The surface that the binder covers on the target, a CdiI immunity protein domain-containing protein from Mycobacteriaceae, is made of helices and their adjoining loops. It mixes small and aromatic residues with charged ones, many of them acidic.

Target sequence: MTRADDFDNTSWKLRQFFGAYFHEDWSLDANDTEEVVEQYLAENRVSPEQAAKLAARIDQIIATHPESELKRVLFDTWGSYYAATAPETYATWLAEIAARFRQVT

The binder is a nanobody (VHH), which starts as: QVQLVESGGGLVQAEGSLRLSCLVSGDNFERYRGGWYRQAPGKQREFVARIQGKYYEFYADSVRGRFTISKDNSKKTLYLQMGSLQPEDTAVYYCRLGLSSAYWGQGTQVTVSS

Predicted structure:
Amino acid sequence: MTRADDFDNTSWKLRQFFGAYFHEDWSLDANDTEEVVEQYLAENRVSPEQAAKLAARIDQIIATHPESELKRVLFDTWGSYYAATAPETYATWLAEIAARFRQVT
Amino acid sequence: QVQLVESGGGLVQAEGSLRLSCLVSGDNFERYRGGWYRQAPGKQREFVARIQGKYYEFYADSVRGRFTISKDNSKKTLYLQMGSLQPEDTAVYYCRLGLSSAYWGQGTQVTVSS
């Protein structure tokens, strides 16, 4: 399988994570981001290899967009309703998620 | 105040299709965002599909390209169209709606025989 196939597949899975778990009413299902991420990992039986690919894809989102665009990009492309409130930024929120994914063993 | 009734489960042959329905009773169906989950015996509950608005559908990798979630506001019903069914899809399927707490249906059994 080519790198393009892996990228498209990982991006598809990442879109499912954001859209299904940071949905419009996500805060009724979970108290914070950590709880959302743990629900996702458990319910989808995410492997360490897949989690690492998801983390790397998140890093690419951070690297390719200024903070001022991230709310719009996360909503429009990734389906996320999460609202970062100062002092949290969207970049620090994303980095937290990527860090947790890299801890999957 | 919110009541969910799943239907449409049953026994089906591999490669077959089923359509699950979740009829939502009570006020404000339009406000609820809904999804489908499933649980096979001895396994953890797993996410299957979620819909938010008419443009935002999300799926588990295991059902990608085979299942379709949809919503009909006039009938207050959430649907799961399941195609290309395999024995590993055998589970109790639950409709879920989100507000201050999760609302779950009682589930409908889907059994896929080889």
């Amino acid at each position: 399988m080519t790198r393009a196939d892996d990228f498209d597949n990982t991006s598809w899975k990442l879109r499912q994570f954001f859209g299904a778990y940071f949905h419009e009413d996500w805060s009724l299902d979970a108290n914070d981001t950590e709880e959302v991420v743990e629900q996702y990992l458990a319910e989808n039986r995410v492997s360490p290899e897949q989690a690492a690919k998801l983390a790397a894809r998140i890093d690419q989102i951070i690297a390719t967009h200024p903070e001022s665009e991230l709310k719009r990009v996360l909503f429009d492309t990734w389906g996320s309703y999460y609202a970062a409130t100062a002092p949290e930024t969207y970049a620090t929120w994303l980095a937290e998620i990527a860090a947790r994914f890299r801890q999957v063993t | 105040q919110v009541q969910l009734v799943e239907s449409g489960g049953g026994l089906v042959q591999a490669e077959g299709s089923l359509r699950l329905s979740c009829l939502v009773s009570g006020d404000n169906f339009e406000r609820y965002r809904g999804g489908w989950y499933r649980q096979a015996p001895g396994k953890q509950r797993e996410f299957v599909a979620r819909i938010q608005g008419k443009y935002y559908e999300f799926y588990a990798d295991s059902v990608r390209g085979r299942f379709t979630i949809s919503k009909d506001n006039s009938k207050k019903t959430l649907y799961l169209q399941m195609g290309s069914l395999q024995p590993e899809d055998t589970a109790v399927y639950y409709c879920r709606l989100g507000l201050s707490s999760a609302y779950w249906g009682q589930g409908t059994q889907v059994t896929v025989s080889s």

All structures and binding outcomes here come from computation, not measurement. Residues are numbered sequentially along each chain, not by an antibody scheme. Each variant is made from the running best and compared with it, beginning with the starting design, which cannot be placed reliably on the target.

## Variant 1: G53→R

The mutation G53→R in the binder's CDR2 strengthens the modelled interaction and is carried forward. The nanobody now has a defined placement, yet R53 makes no lasting contact with the target. Replacing a flexible glycine may restrict the loop's shape, but the contacts do not explain the gain.

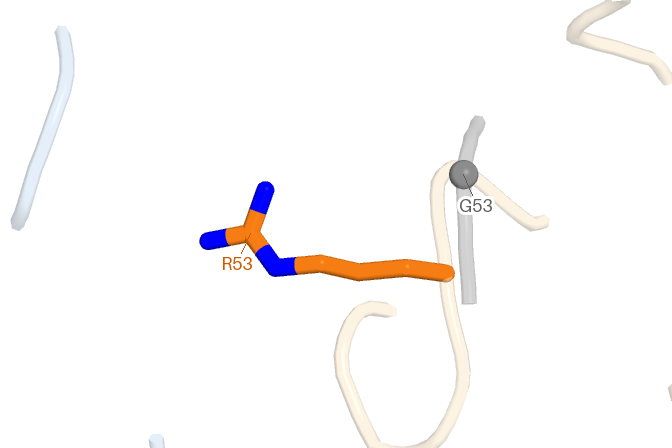
G53→R, with no target residue near enough to draw; close-ups show the old side chain in gray, the new in orange and target residues in blue. Throughout, dashed lines are the polar contacts of just the one model drawn; the text counts only contacts that most of the models share.

## Variant 2: R96→T

With R96→T in CDR3, the modelled interaction becomes much weaker. R96 forms salt bridges with target D25 and D29, whereas the threonine variant has no dependable placement. A short, neutral side chain probably lacks both the reach and the charge to engage this acidic patch.

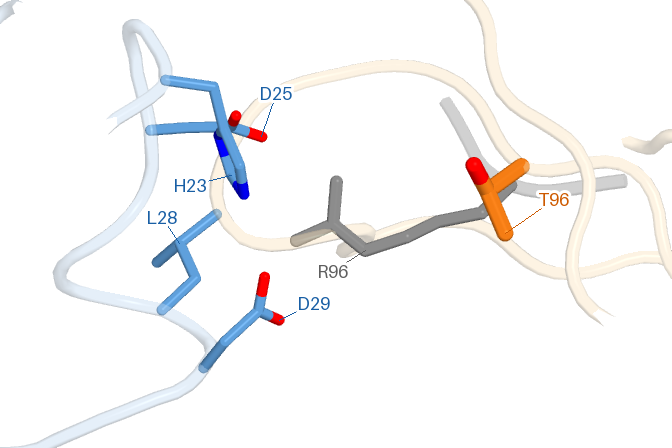
R96→T, superimposed on the earlier pose, with target H23, D25, L28 and D29.

## Variant 3: R50→L, S101→D, A102→P

Combining R50→L in CDR2 with S101→D and A102→P in CDR3 weakens the modelled interaction. R50 lies against target H23, hydrogen-bonds to it and pairs with target D25; leucine instead rests on target A20. The mutated CDR3 residues lose their faint contact with target L28.

The nanobody also shifts. Its R33 exchanges target E24 for H23, D25 and D29, its F47 leaves target A20, and its E57 loses a backbone hydrogen bond to target R15. No single mutation can be blamed.

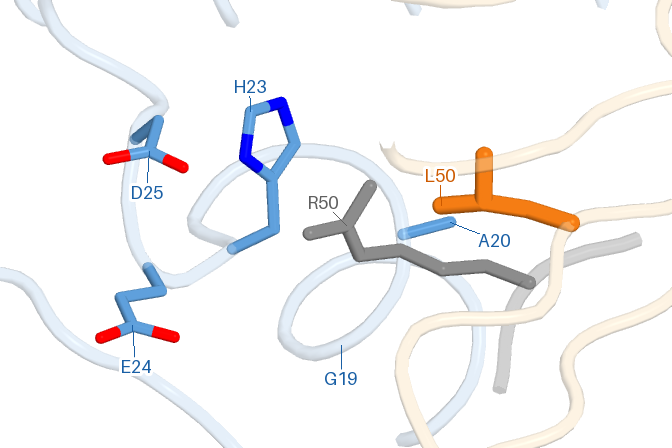
R50→L with target G19, A20, H23, E24 and D25.

## Variant 4: G98→T

G98→T in CDR3 gives a stronger modelled interaction and a new running best. Glycine only grazes target D25, while threonine hydrogen-bonds to it and fits against both D25 and L28. A hydroxyl paired with a methyl group plausibly suits these neighbouring acidic and hydrophobic residues.

Elsewhere, binder R33 gains a salt bridge to target D25 as binder R96 loses its own. Binder F58 settles against target A20, and binder E57 gives up its backbone hydrogen bond to target R15.

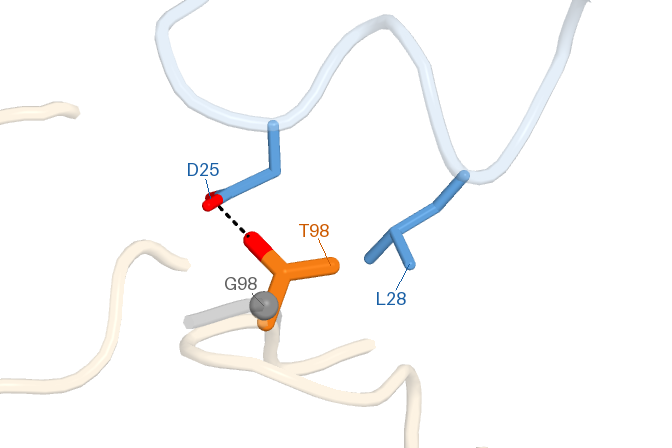
G98→T with target D25 and L28.

## Variant 5: K54→R

The modelled interaction is essentially unchanged by K54→R in CDR2. Neither side chain holds a contact with the target, so exchanging one positive residue for another seems to matter little in this setting. The running best keeps K54.

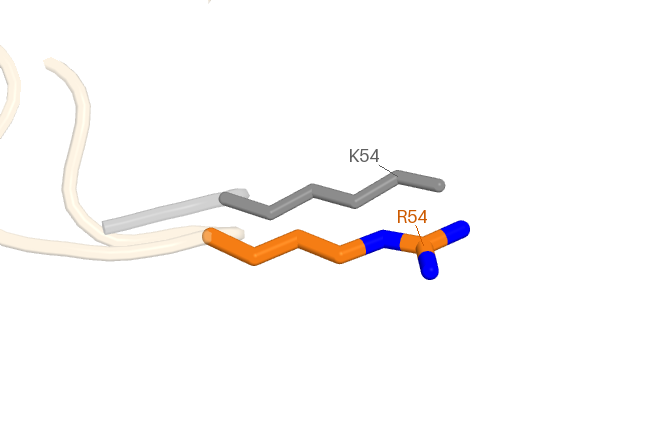
K54→R, with no target residue close enough to show.

## Variant 6: S100→G

S100→G in CDR3 makes the modelled interaction stronger and joins the running best. Serine brushes target L28, and glycine lightly touches both D25 and L28, while binder R50 loses its salt bridge to target D25. These contacts do not account for the gain, though glycine may let the loop adopt a more comfortable shape.

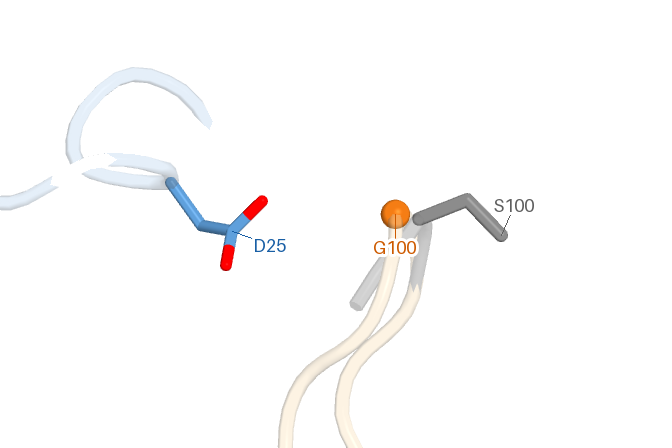
S100→G with target D25.

## Variant 7: F58→R

After F58→R in CDR2, the modelled interaction is far weaker. F58 lies across target R15, Q16, G19 and A20, a helical surface where the small glycine and alanine leave room for a flat ring. The arginine variant cannot be placed reliably, perhaps because it removes that ring and brings positive charge near target R15.

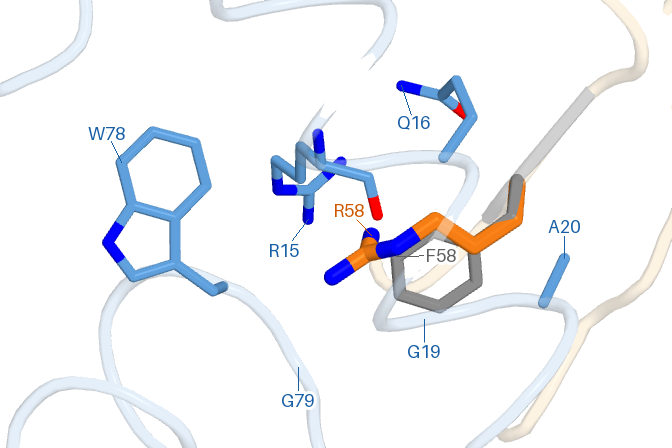
F58→R, superimposed on the earlier pose, with target R15, Q16, G19, A20, W78 and G79.

## Variant 8: F58→M

F58→M greatly weakens the modelled interaction. Methionine is hydrophobic, yet without the ring over target R15, Q16, G19 and A20, the nanobody's placement becomes uncertain. This suggests that the site needs a rigid, flat shape as well as nonpolar character.

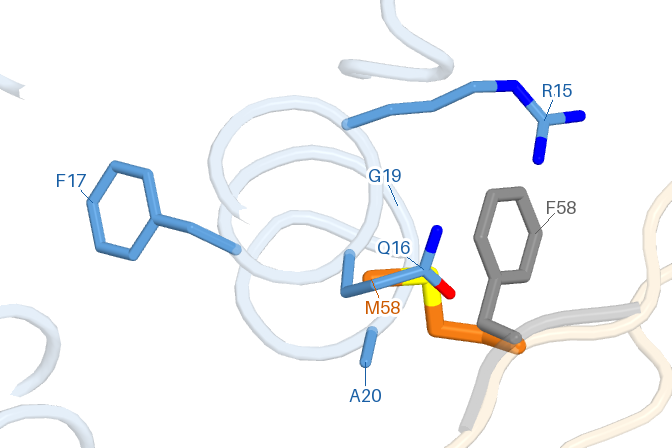
F58→M, superimposed on the earlier pose, with target R15, Q16, F17, G19 and A20.

## Variant 9: F58→L, R96→H, G100→S

Together, F58→L, R96→H and the reversion G100→S leave the modelled interaction much weaker. No trustworthy pose remains. The mutations remove the ring on the target helix, the arginine paired with target D29 and the glycine beside target D25 and L28, and their effects cannot be separated.

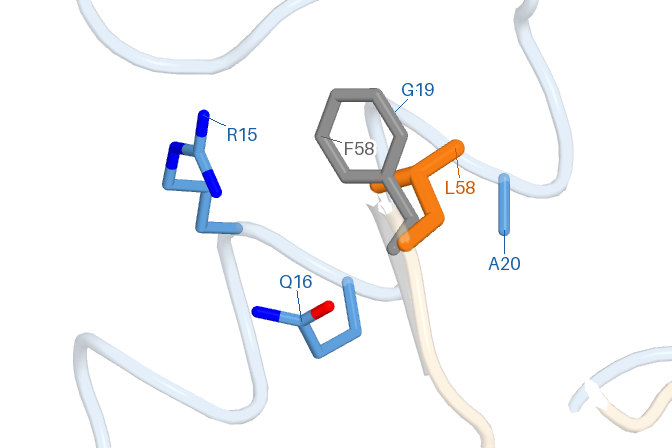
F58→L, superimposed on the earlier pose, with target R15, Q16, G19 and A20.

## Variant 10: F58→Q

The modelled interaction weakens sharply with F58→Q. Phenylalanine's packing against target R15, Q16, G19 and A20 gives way to an uncertain placement. Flexible, polar glutamine is presumably a poor substitute for a broad nonpolar face.

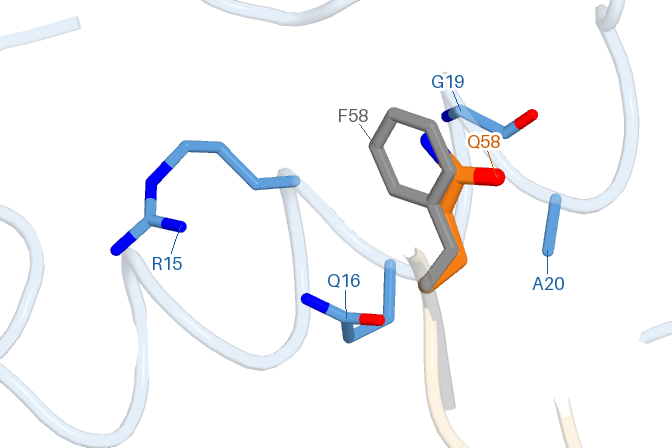
F58→Q with target R15, Q16, G19 and A20.

## Variant 11: Y59→L

Y59→L, at the next CDR2 position, yields a weaker modelled interaction. Like tyrosine, leucine rests against target W12 and keeps a backbone hydrogen bond to target Q16. The contacts therefore leave the loss unexplained, although a branched side chain may fit less well than a ring.

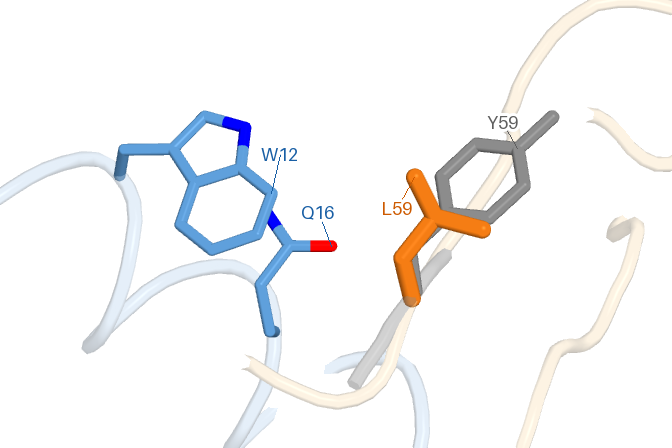
Y59→L with target W12 and Q16.

## Variant 12: Y59→K

With Y59→K, the modelled interaction gets weaker. The backbone hydrogen bond to target Q16 survives, but the packing against target W12 disappears. Since leucine keeps that packing and also falls short, the missing ring may matter more than this particular contact.

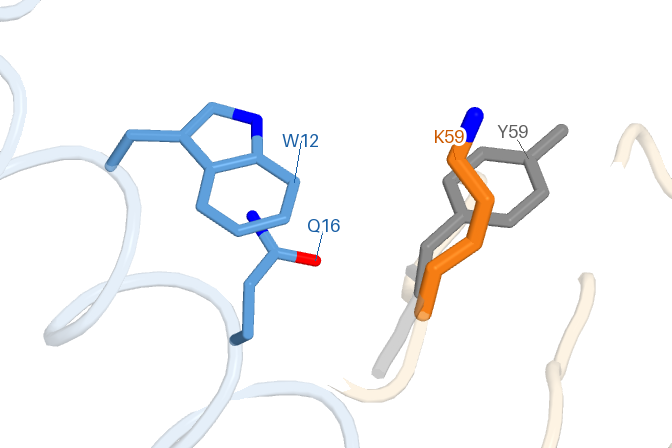
Y59→K with target W12 and Q16.

## Variant 13: F58→M, Y59→H, R96→D

A far weaker modelled interaction follows from F58→M, Y59→H and R96→D. The original residues cover the target helix from W12 to A20 and pair with target D29; the variant has no reliable placement. F58→M is already very damaging alone, and D96 might be repelled by target D29, but each mutation's share is unknown.

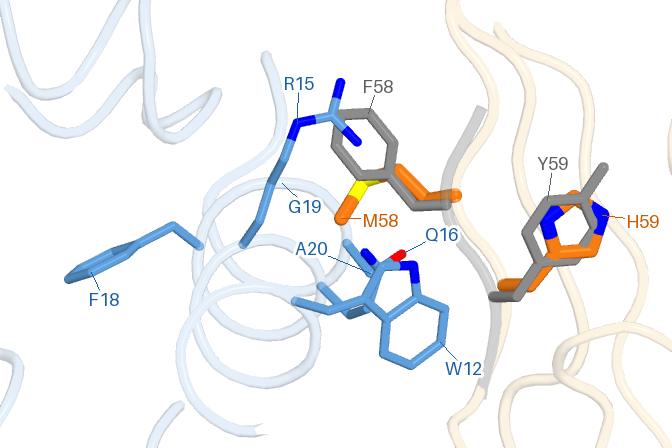
F58→M and Y59→H, superimposed on the earlier pose, with target W12, R15, Q16, F18, G19 and A20.

## Variant 14: R33→D, R50→L, Y59→Q

R33→D in CDR1, together with R50→L and Y59→Q, weakens the modelled interaction. Where R33 forms a salt bridge with target E24, aspartate sets one negative charge beside another. L50 still touches target H23 but loses the hydrogen bond, while Q59 retains the contacts with target W12 and Q16. Charge repulsion is a plausible contributor, though it is not tested alone.

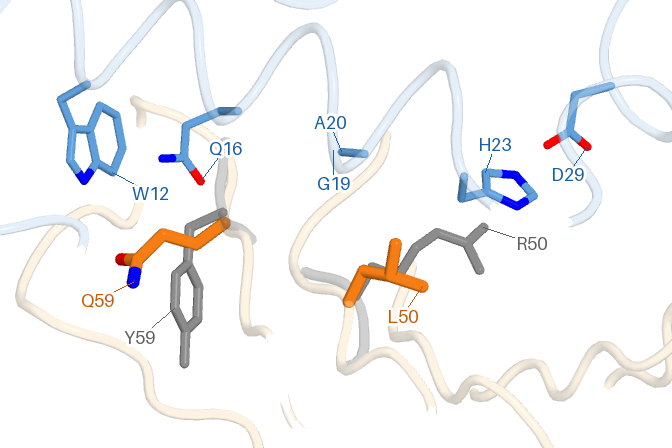
R50→L and Y59→Q with target W12, Q16, G19, A20, H23 and D29.

## Variant 15: Y59→F

Y59→F leaves the modelled interaction about as strong as before, and the running best keeps tyrosine. Phenylalanine preserves the backbone hydrogen bond to target Q16 but loses the packing against target W12, while binder Y55 gains a backbone hydrogen bond to target R15. Set beside leucine and lysine, this suggests that the aromatic ring matters more than its hydroxyl.

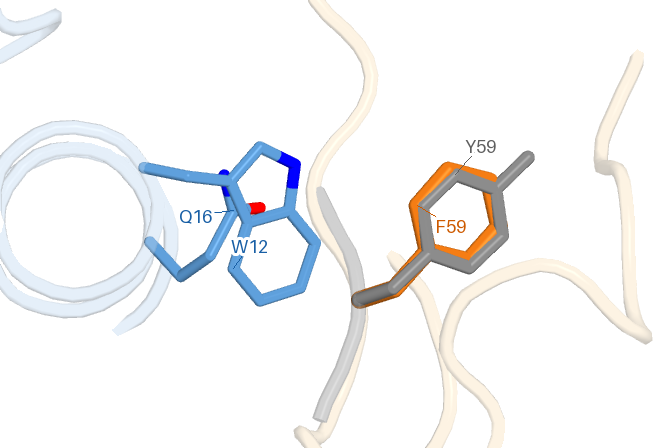
Y59→F with target W12 and Q16.

## Variant 16: Q52→D

With Q52→D in CDR2, the modelled interaction becomes much stronger, and the mutation is carried forward. Glutamine only skims target H23, E24 and Y81, whereas aspartate sits against Y81 and hydrogen-bonds to it. Its binder neighbours engage too: R53 meets target Y81, and K54 lies against target F75 and hydrogen-bonds to its backbone. The short carboxylate, a good hydrogen-bond acceptor, may help seat this whole stretch of loop.

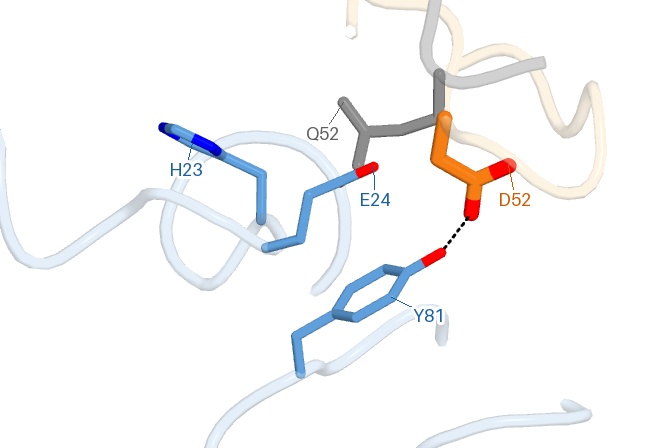
Q52→D with target H23, E24 and Y81.

## Variant 17: K54→R, Y56→W, A102→S

K54→R and Y56→W in CDR2, with A102→S in CDR3, strengthen the modelled interaction, and all are kept. R54 preserves lysine's contacts with target F75 and adds a hydrogen bond to target Y81. Y56 scarcely reaches target R15 and D76, while the larger tryptophan lies against D76 and G79. Like alanine, S102 just brushes target L28.

Binder R50 moves its hydrogen bond from target H23 to the backbone of A20, and binder F58 loses contact with target G79. The new CDR2 contacts offer a plausible explanation, but no mutation is isolated in this background.

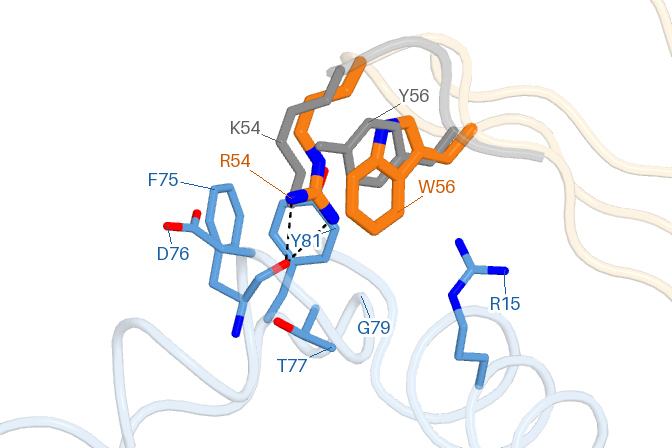
K54→R and Y56→W with target R15, F75, D76, T77, G79 and Y81.

## What the target wants from a binder

Variant 17 is the overall best, with a confidently predicted interface and a modelled interaction far stronger than at the start. It carries Q52→D, G53→R, K54→R, Y56→W, G98→T, S100→G and A102→S.

Final sequence: QVQLVESGGGLVQAEGSLRLSCLVSGDNFERYRGGWYRQAPGKQREFVARIDRRYWEFYADSVRGRFTISKDNSKKTLYLQMGSLQPEDTAVYYCRLTLGSSYWGQGTQVTVSS

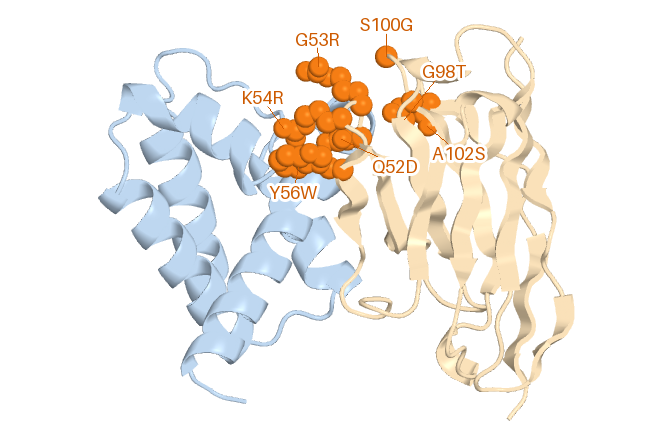
The final complex, with the target in pale blue, the binder in pale orange and side chains that differ from the start as orange spheres.

On the target helix spanning W12 to A20, the predictions favor aromatic binder residues: phenylalanine at 58, and tyrosine or phenylalanine at 59. Framework residues F47, D61 and R64 extend this contact, though none is tested by mutation.

Across the target's H23 to D29 stretch, they favor positive charge and hydrogen bonding. Binder R33 pairs with target E24 and D25, R53 now with E24, and R96 with D29, while binder R50 rests on target H23. Small CDR3 residues also suit this patch, with T98 and the backbone of G100 hydrogen-bonding to target D25.

Around target F75 to Y81, the predictions favor a short acceptor, aspartate, at binder position 52. Arginine at 54 and tryptophan at 56 are supported only as part of a combination.

The changes to avoid are replacing the ring at binder position 58 or 59 with a nonaromatic side chain, removing the arginine at 96 and, less certainly, putting leucine at 50 or an acidic residue at 33 opposite target E24.